# Shaping a nanobody against HigB

The target was the mRNA interferase HigB from Pseudomonadota, possibly a single domain of it: MHVITHARITEASQKWPHAQSALDGWYRIIKANDPKDFAAMKALFPAVDKVGKFYVFDIGGNKIRLIAVVMYKAKKVYIRHVLTHKEYDNENWKEG

The starting binder was a nanobody, numbered here sequentially along its chain: EVQLVESGGGLVQAGGSLRLSCVASGIDISSHVLAWYRQPPGNERDWVATIVRVGTIYADSVKGRFTVSRDNAKNTLYLQMNSLEPEDTATYYCWDQNKAIWGQGTLVTVSS

In silico complex, binder last:
């Protein structure tokens, strides 16, 4: 699938250098695969959760949450937020 | 304690082959997303390959020469490296994506 955009991964990696490899790993898997639905996505990322329209990925041993909108027909993943676990629990991200 | 321990590195001539191992302890890696990275001397750590439950993904620079596999009975990740080139000289690291942990690394030196 095409990631919109890789710059969000680069920015998050600069902000959290320890998460760089986990973010890179997520990006590599998404780029190389075309899952058709949530079940196929969960086969790639067993800890992924769906909250309304949002997909929530656990990154870096549960320290980072990557929040995306997935367009299966278009083969696109839109990164909306990359948050710490604390920021995620604050739930402000649901407004965007 | 959870650990990943790489082995199998060494000195090899260009065109040669090596097989790297990464043995996991304290966790079951059978369903994990695992990867190999490498760090050439004086450079940043580069992605080499990833294994997911139902597939493998390779960097373009190693595609066709390297094969990643796992043996669930031995809780071990492998990297078979063929047709080695001097540019493959690096410390090779095992990475568990699910746990966000690294191994200690194993040095591969490819001489011309």
């Amino acid at each position: 699938m095409h990631v919109i955009t890789h710059a969000r991964i680069t920015e998050a990696s600069q902000k959290w250098p320890h998460a760089q490899s986990a973010l890179d790993g997520w990006y590599r898997i998404i780029k190389a695969n075309d899952p058709k639905d949530f079940a196929a996505m969960k086969a790639l990322f067993p800890a992924v959760d769906k909250v309304g329209k949002f997909y929530v990925f656990d990154i870096g041993g549960n320290k980072i949450r990557l929040i995306a909108v997935v367009m299966y027909k278009a083969k696109k993943v839109y990164i909306r937020h990359v948050l710490t676990h604390k920021e995620y629990d604050n739930e402000n991200w649901k407004e965007g | 304690e959870v650990q990943l321990v790489e082995s199998g590195g060494g000195l090899v001539q260009a065109g040669g082959s090596l097989r790297l191992s990464c043995v996991a302890s304290g966790i079951d890696i059978s369903s994990h997303v695992l990867a190999w990275y490498r760090q050439p001397p004086g450079n940043e750590r580069d992605w080499v390959a990833t294994i997911v439950r139902v597939g493998t993904i390779y960097a373009d620079s190693v595609k066709g020469r390297f094969t990643v596999s796992r043996d669930n009975a031995k809780n071990t990740l492998y990297l078979q490296m063929n047709s080695l080139e001097p540019e493959d000289t690096a410390t090779y690291y095992c990475w568990d994506q699910n746990k966000a942990i690294w191994g200690q690394g194993t040095l591969v030196t490819v001489s011309s």

The site on HigB centered on a helical stretch carrying Ser21, Ala22, Gly25, Trp26, Arg28, Ile29 and Ala32. Helical Ala43 and Leu44 and the loop residues Asn33, Pro46, Gly60 and Gly61 completed it. All structures and binding outcomes were computer predictions, and none was measured.

Each design was compared with the parent sequence, meaning the best one so far. Replacements always refer to the nanobody.

## 1. R53F and W95H

The predicted effect of R53F with W95H was unfavorable. In the parent, Arg53 of CDR2 lay against HigB's Ala43, and Trp95 of CDR3 covered its Ser21 and Ala22. The variant could not be placed reliably. Histidine offers less surface than tryptophan, and phenylalanine lacks arginine's charge and flexibility, so either could have been responsible.

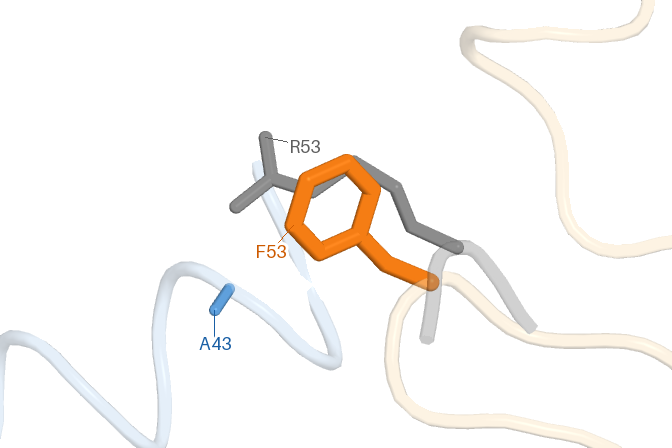
R53F near target Ala43, overlaid on the earlier pose, with the old side chain gray, the new one orange and the target blue. Throughout, dashed lines are the polar contacts of just the one model drawn; only those that persist from model to model count as bonds in the text.

## 2. N98D

With N98D, predicted binding moved downward. Asn98 in CDR3 had only grazed the target's Gly61, and the aspartate version had no dependable pose. The replacement added a negative charge with little change in shape, but so marginal a contact did not explain the loss.

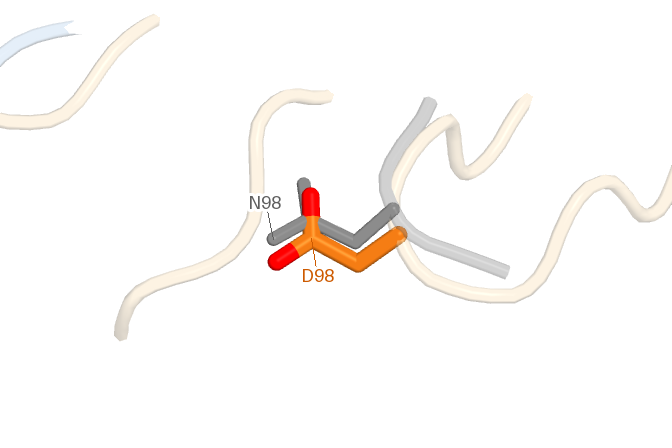
N98D overlaid on the earlier pose, with no target residue close enough to draw.

## 3. V33I

Carrying V33I, the nanobody was predicted to attach less firmly. Val33 in CDR1 had rested on HigB's Ile29, and with isoleucine the model settled on no clear arrangement. Both side chains are hydrophobic and branched, so the extra carbon may simply have lacked room.

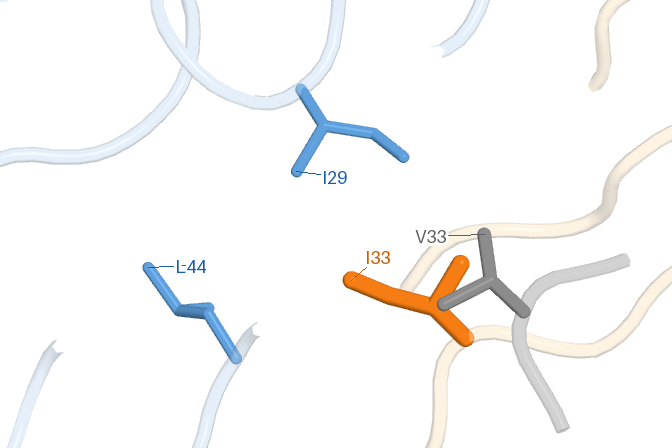
V33I with target Ile29 and Leu44.

## 4. T50D

Given T50D, the model expected greatly improved binding. Thr50 in CDR2 had merely brushed the target's Ile29, whereas aspartate formed a salt bridge with its Arg28. The nanobody's framework Tyr37 also switched its hydrogen bond from HigB's Asp24 to Arg28, while its Arg53 eased away from Ala43.

The target arginine now had two polar partners, which probably accounted for the gain. This design became the parent sequence.

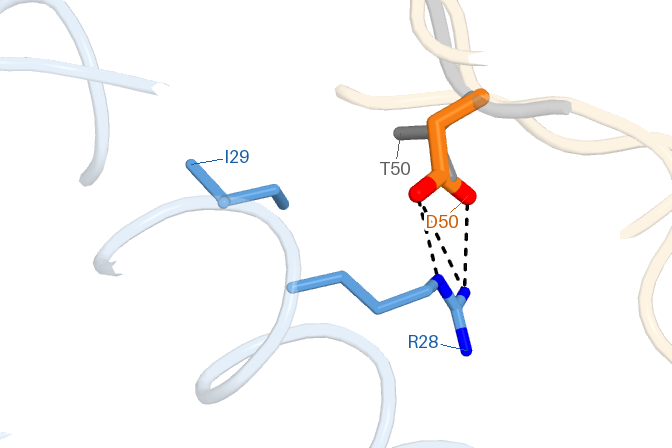
T50D with target Arg28 and Ile29.

## 5. R53N

The R53N variant was predicted to bind about as well as its parent. Arg53 had been only skimming HigB's Ala43. Asparagine hydrogen-bonded to that residue's backbone, and the neighboring nanobody Val54 met the target's Leu44. These new contacts brought no clear advantage, so arginine stayed.

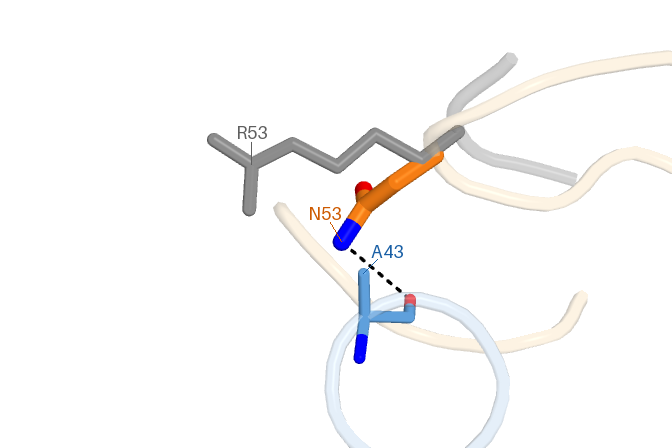
R53N with target Ala43.

## 6. Q97E

With Q97E, the predicted hold on HigB loosened sharply, and no trustworthy pose emerged. Gln97 in CDR3 had fitted against the target's Ala22 and Gly25 and hydrogen-bonded to the Ala22 backbone. Glutamate has nearly the same shape, but it cannot donate a hydrogen bond, and its charge would probably be costly to bury against this helix.

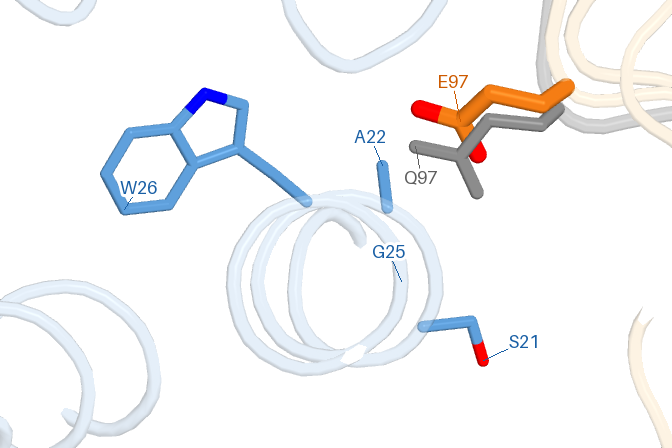
Q97E overlaid on the earlier pose, with target Ser21, Ala22, Gly25 and Trp26.

## 7. I57V

The computed effect of I57V on binding was unfavorable. Ile57 in CDR2 had spanned the target's Ile29 and Ala32, while valine, one carbon smaller, reached only Ala32. The lost hydrophobic contact with Ile29 was the likely cost.

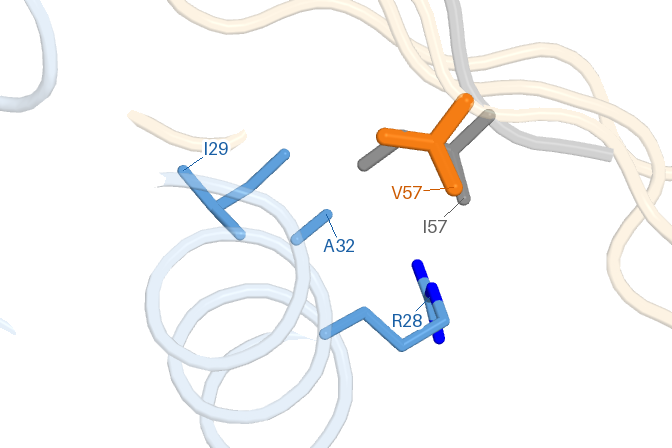
I57V with target Arg28, Ile29 and Ala32.

## 8. I57K and W95L

For I57K with W95L, the binding prediction fell steeply, and the complex had no convincing arrangement. Lysine put a positive charge where isoleucine had covered HigB's Ile29 and Ala32, close to its positive Arg28. Leucine replaced the broad ring over the target's Ser21 and Ala22. Both were plausible liabilities, and this design could not separate them.

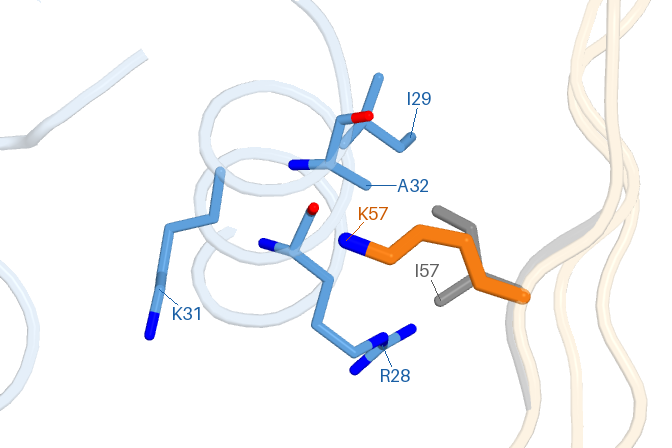
I57K overlaid on the earlier pose, with target Arg28, Ile29, Lys31 and Ala32.

## 9. D50N and V52T

Carrying D50N and V52T, the nanobody was expected to attach far less firmly, and its position became uncertain. Asparagine removed the charge behind the salt bridge to HigB's Arg28. Threonine added a hydroxyl where Val52 of CDR2 had pressed on the target's Ile29. The lost charge was a natural suspect, though it was not tested alone.

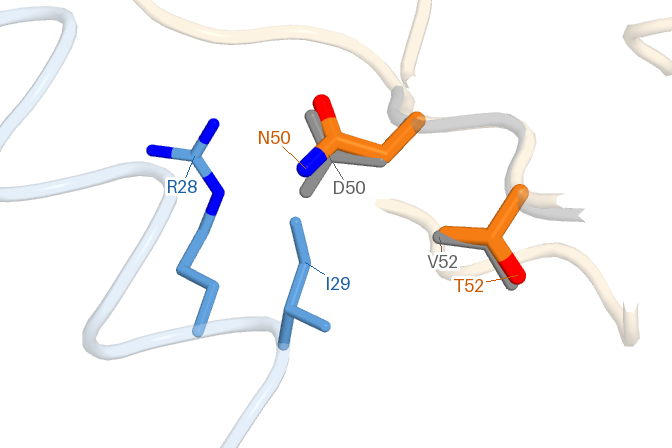
D50N and V52T overlaid on the earlier pose, with target Arg28 and Ile29.

## 10. I57W

Given I57W, the model expected much diminished binding and found no reliable pose. Isoleucine had fitted over the target's Ile29 and Ala32, and tryptophan's rigid double ring was probably too bulky there. With valine also having fared worse, this position seemed to need a particular size as well as hydrophobicity.

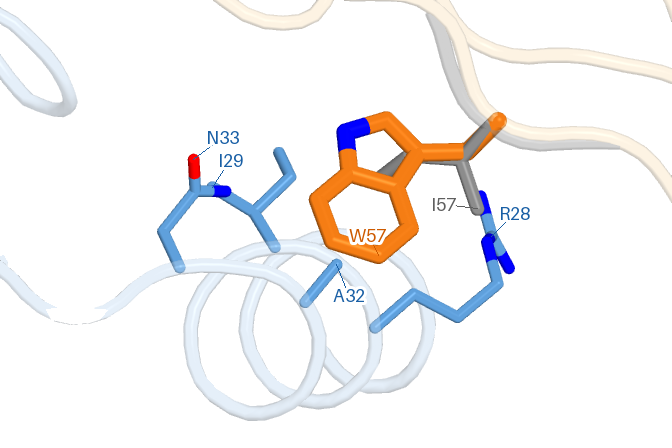
I57W overlaid on the earlier pose, with target Arg28, Ile29, Ala32 and Asn33.

## 11. V33A and N98D

The variant with V33A and N98D was the stronger predicted binder, and it became the parent sequence. Alanine only grazed HigB's Ile29, where valine had sat snugly. Position 98 remained at the fringe of the target's Pro46 and Gly61.

These contacts did not explain the gain. Relief of crowding at position 33 would fit the earlier isoleucine result, and N98D alone had been unfavorable. However, that test preceded Asp50, so neither replacement could be given the credit.

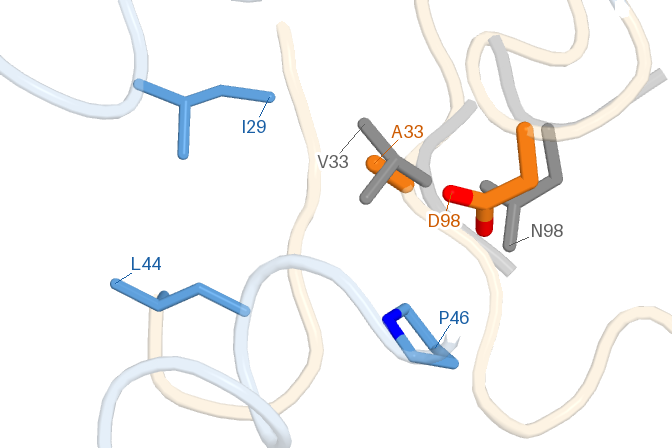
V33A and N98D with target Ile29, Leu44 and Pro46.

## 12. V52I and I57N

With V52I and I57N, the modelled hold loosened greatly, leaving no credible pose. The parent's Val52 lay against HigB's Ile29 and Leu44, and its Ile57 against Ile29 and Ala32. Added bulk at 52 could have crowded this hydrophobic patch, while polar asparagine at 57 could have covered it poorly.

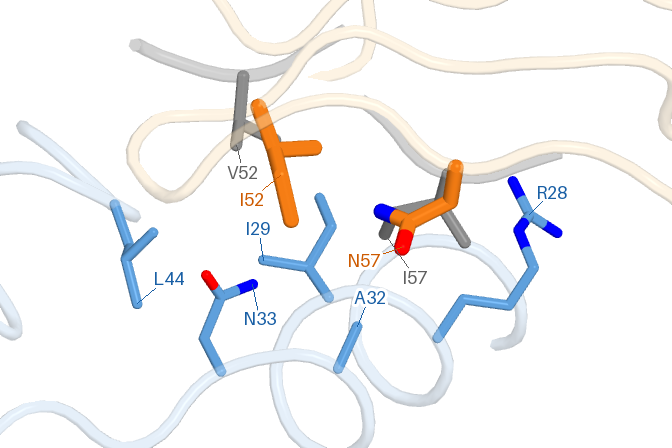
V52I and I57N overlaid on the earlier pose, with target Arg28, Ile29, Ala32, Asn33 and Leu44.

## 13. W95I and K99T

The predicted effect of W95I with K99T was strongly unfavorable, and the binder's placement was unresolved. Trp95 had covered the target's Ser21 and Ala22, whereas Lys99 in CDR3 had scarcely reached its Gly61. Losing the large ring seemed the likelier cause, although the two replacements were not separated.

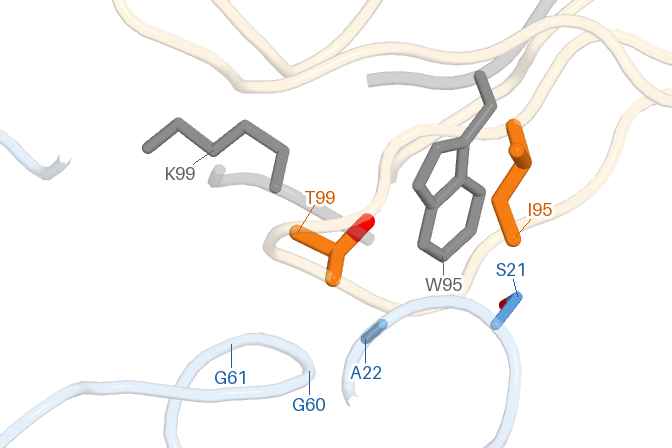
W95I and K99T with target Ser21, Ala22, Gly60 and Gly61.

## 14. D50E

D50E sent predicted binding far downward. Glutamate kept the charge that had paired Asp50 with HigB's Arg28, yet it yielded no dependable pose. Its extra methylene presumably pushed the carboxylate out of position, suggesting that the salt bridge depended on reach as well as charge.

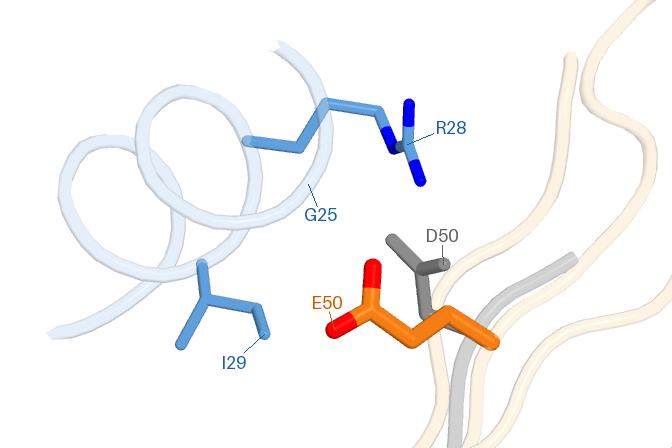
D50E overlaid on the earlier pose, with target Gly25, Arg28 and Ile29.

## 15. D50F and Q97M

Carrying D50F and Q97M, the nanobody was predicted to attach much less firmly. Phenylalanine lay against HigB's Gly25 and Arg28 but could form no salt bridge. Methionine touched the target's Gly25, Trp26 and Ile29, giving up glutamine's hydrogen bond to the Ala22 backbone.

Elsewhere on the nanobody, Tyr37 lost its bond to Arg28 and Trp102 left Ser21, though Val54 gained contact with Leu44. The new nonpolar contacts apparently could not make up for the lost interactions.

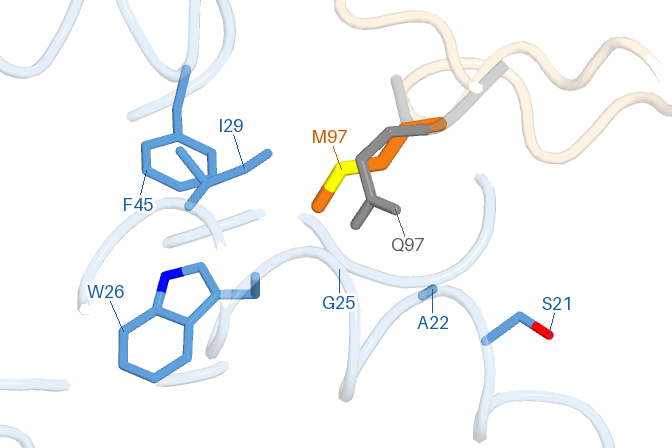
Q97M with target Ser21, Ala22, Gly25, Trp26, Ile29 and Phe45.

## 16. V52T

Given V52T alone, the model expected improved binding, and this design became the parent sequence. Valine had touched HigB's Ile29 and Leu44. The similarly shaped threonine kept Ile29, while the nanobody's Val54 took over at Leu44.

No hydrogen bond to the target appeared, so a subtle adjustment of CDR2 may have helped. The result also pointed to D50N as the problem in design 9, albeit in a different parent.

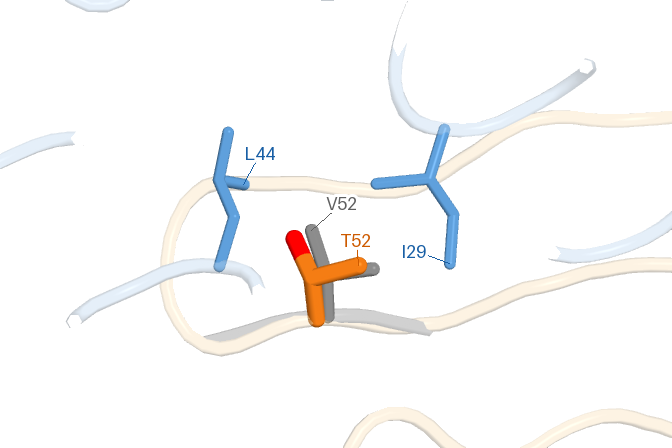
V52T with target Ile29 and Leu44.

## 17. W95L

The W95L variant was a weaker predicted binder than its parent. Tryptophan had covered the target's Ser21 and Ala22, but leucine hardly reached Ser21. The nanobody's Gln97 also lost its contact and backbone hydrogen bond with Ala22, bonding to Arg28 instead. The large ring therefore seemed both to cover the helix and to keep Gln97 in place.

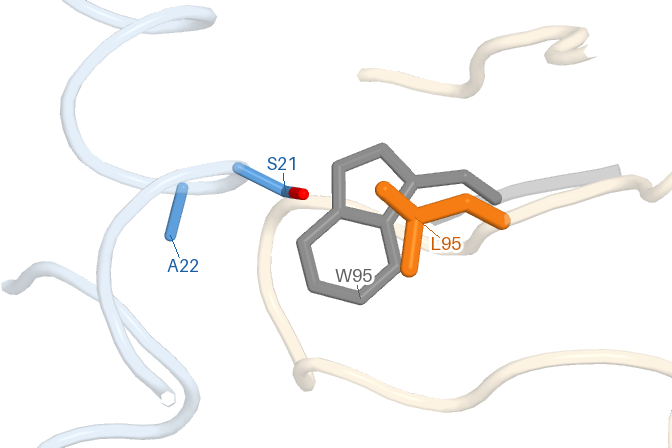
W95L with target Ser21 and Ala22.

## 18. D98M

With D98M, the predicted hold was essentially unchanged. Methionine settled against HigB's Pro46, which aspartate had only brushed. Extra contact at this edge of the interface appeared to matter little, and Asp98 was retained.

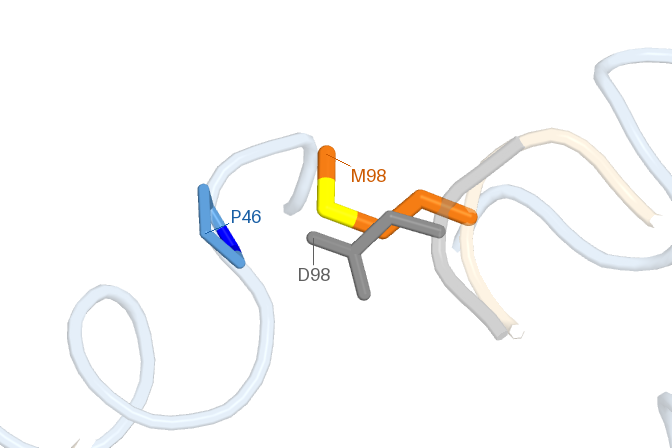
D98M with target Pro46.

## 19. V54I

V54I had no clear effect on predicted binding. Isoleucine in this CDR2 position kept valine's contact with the target's Leu44 and added Asn33, while the nanobody's Thr52 also reached Leu44. There was evidently room for the extra carbon but little benefit, so valine stayed.

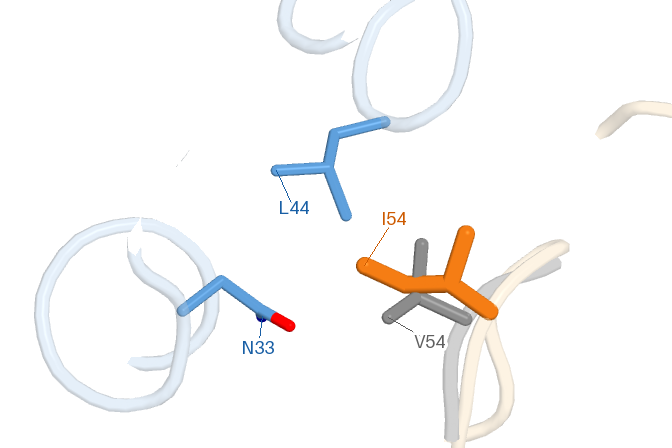
V54I with target Asn33 and Leu44.

## What HigB asked of a binder

The best design overall was design 16, which carried V33A, T50D, V52T and N98D. It had a confidently modelled interface and far better predicted binding than the start.

Its sequence was: EVQLVESGGGLVQAGGSLRLSCVASGIDISSHALAWYRQPPGNERDWVADITRVGTIYADSVKGRFTVSRDNAKNTLYLQMNSLEPEDTATYYCWDQDKAIWGQGTLVTVSS

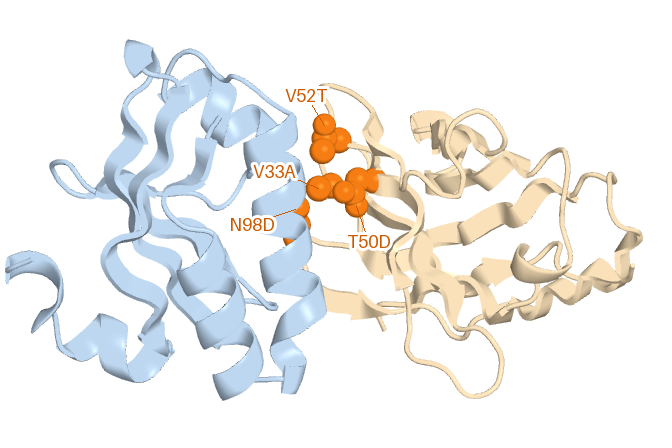
The whole final complex, with HigB pale blue, the nanobody pale orange and the side chains that differ from the start as orange spheres.

Above all, the predictions favored a short acidic side chain at nanobody position 50, paired with HigB's Arg28. Framework Tyr37 hydrogen-bonded to the same arginine, and Trp47 lay against it. Over the target's Ser21, Ala22 and Gly25, they favored the broad ring of Trp95 and the neutral amide of Gln97, with the untested Trp102 and Ala100 adding contacts to Ser21 and Gly60.

Around the target's Ile29, modest size was preferred: isoleucine at nanobody position 57, threonine at 52 and, less certainly, alanine at 33. Positions 53, 54 and 98 tolerated some change without clear gain.

The predictions argued against lengthening or neutralizing Asp50, putting a negative charge at 97, shrinking Trp95, enlarging position 33, or making position 57 smaller or bulkier. Added contacts at the rim counted for little beside a well-fitted core.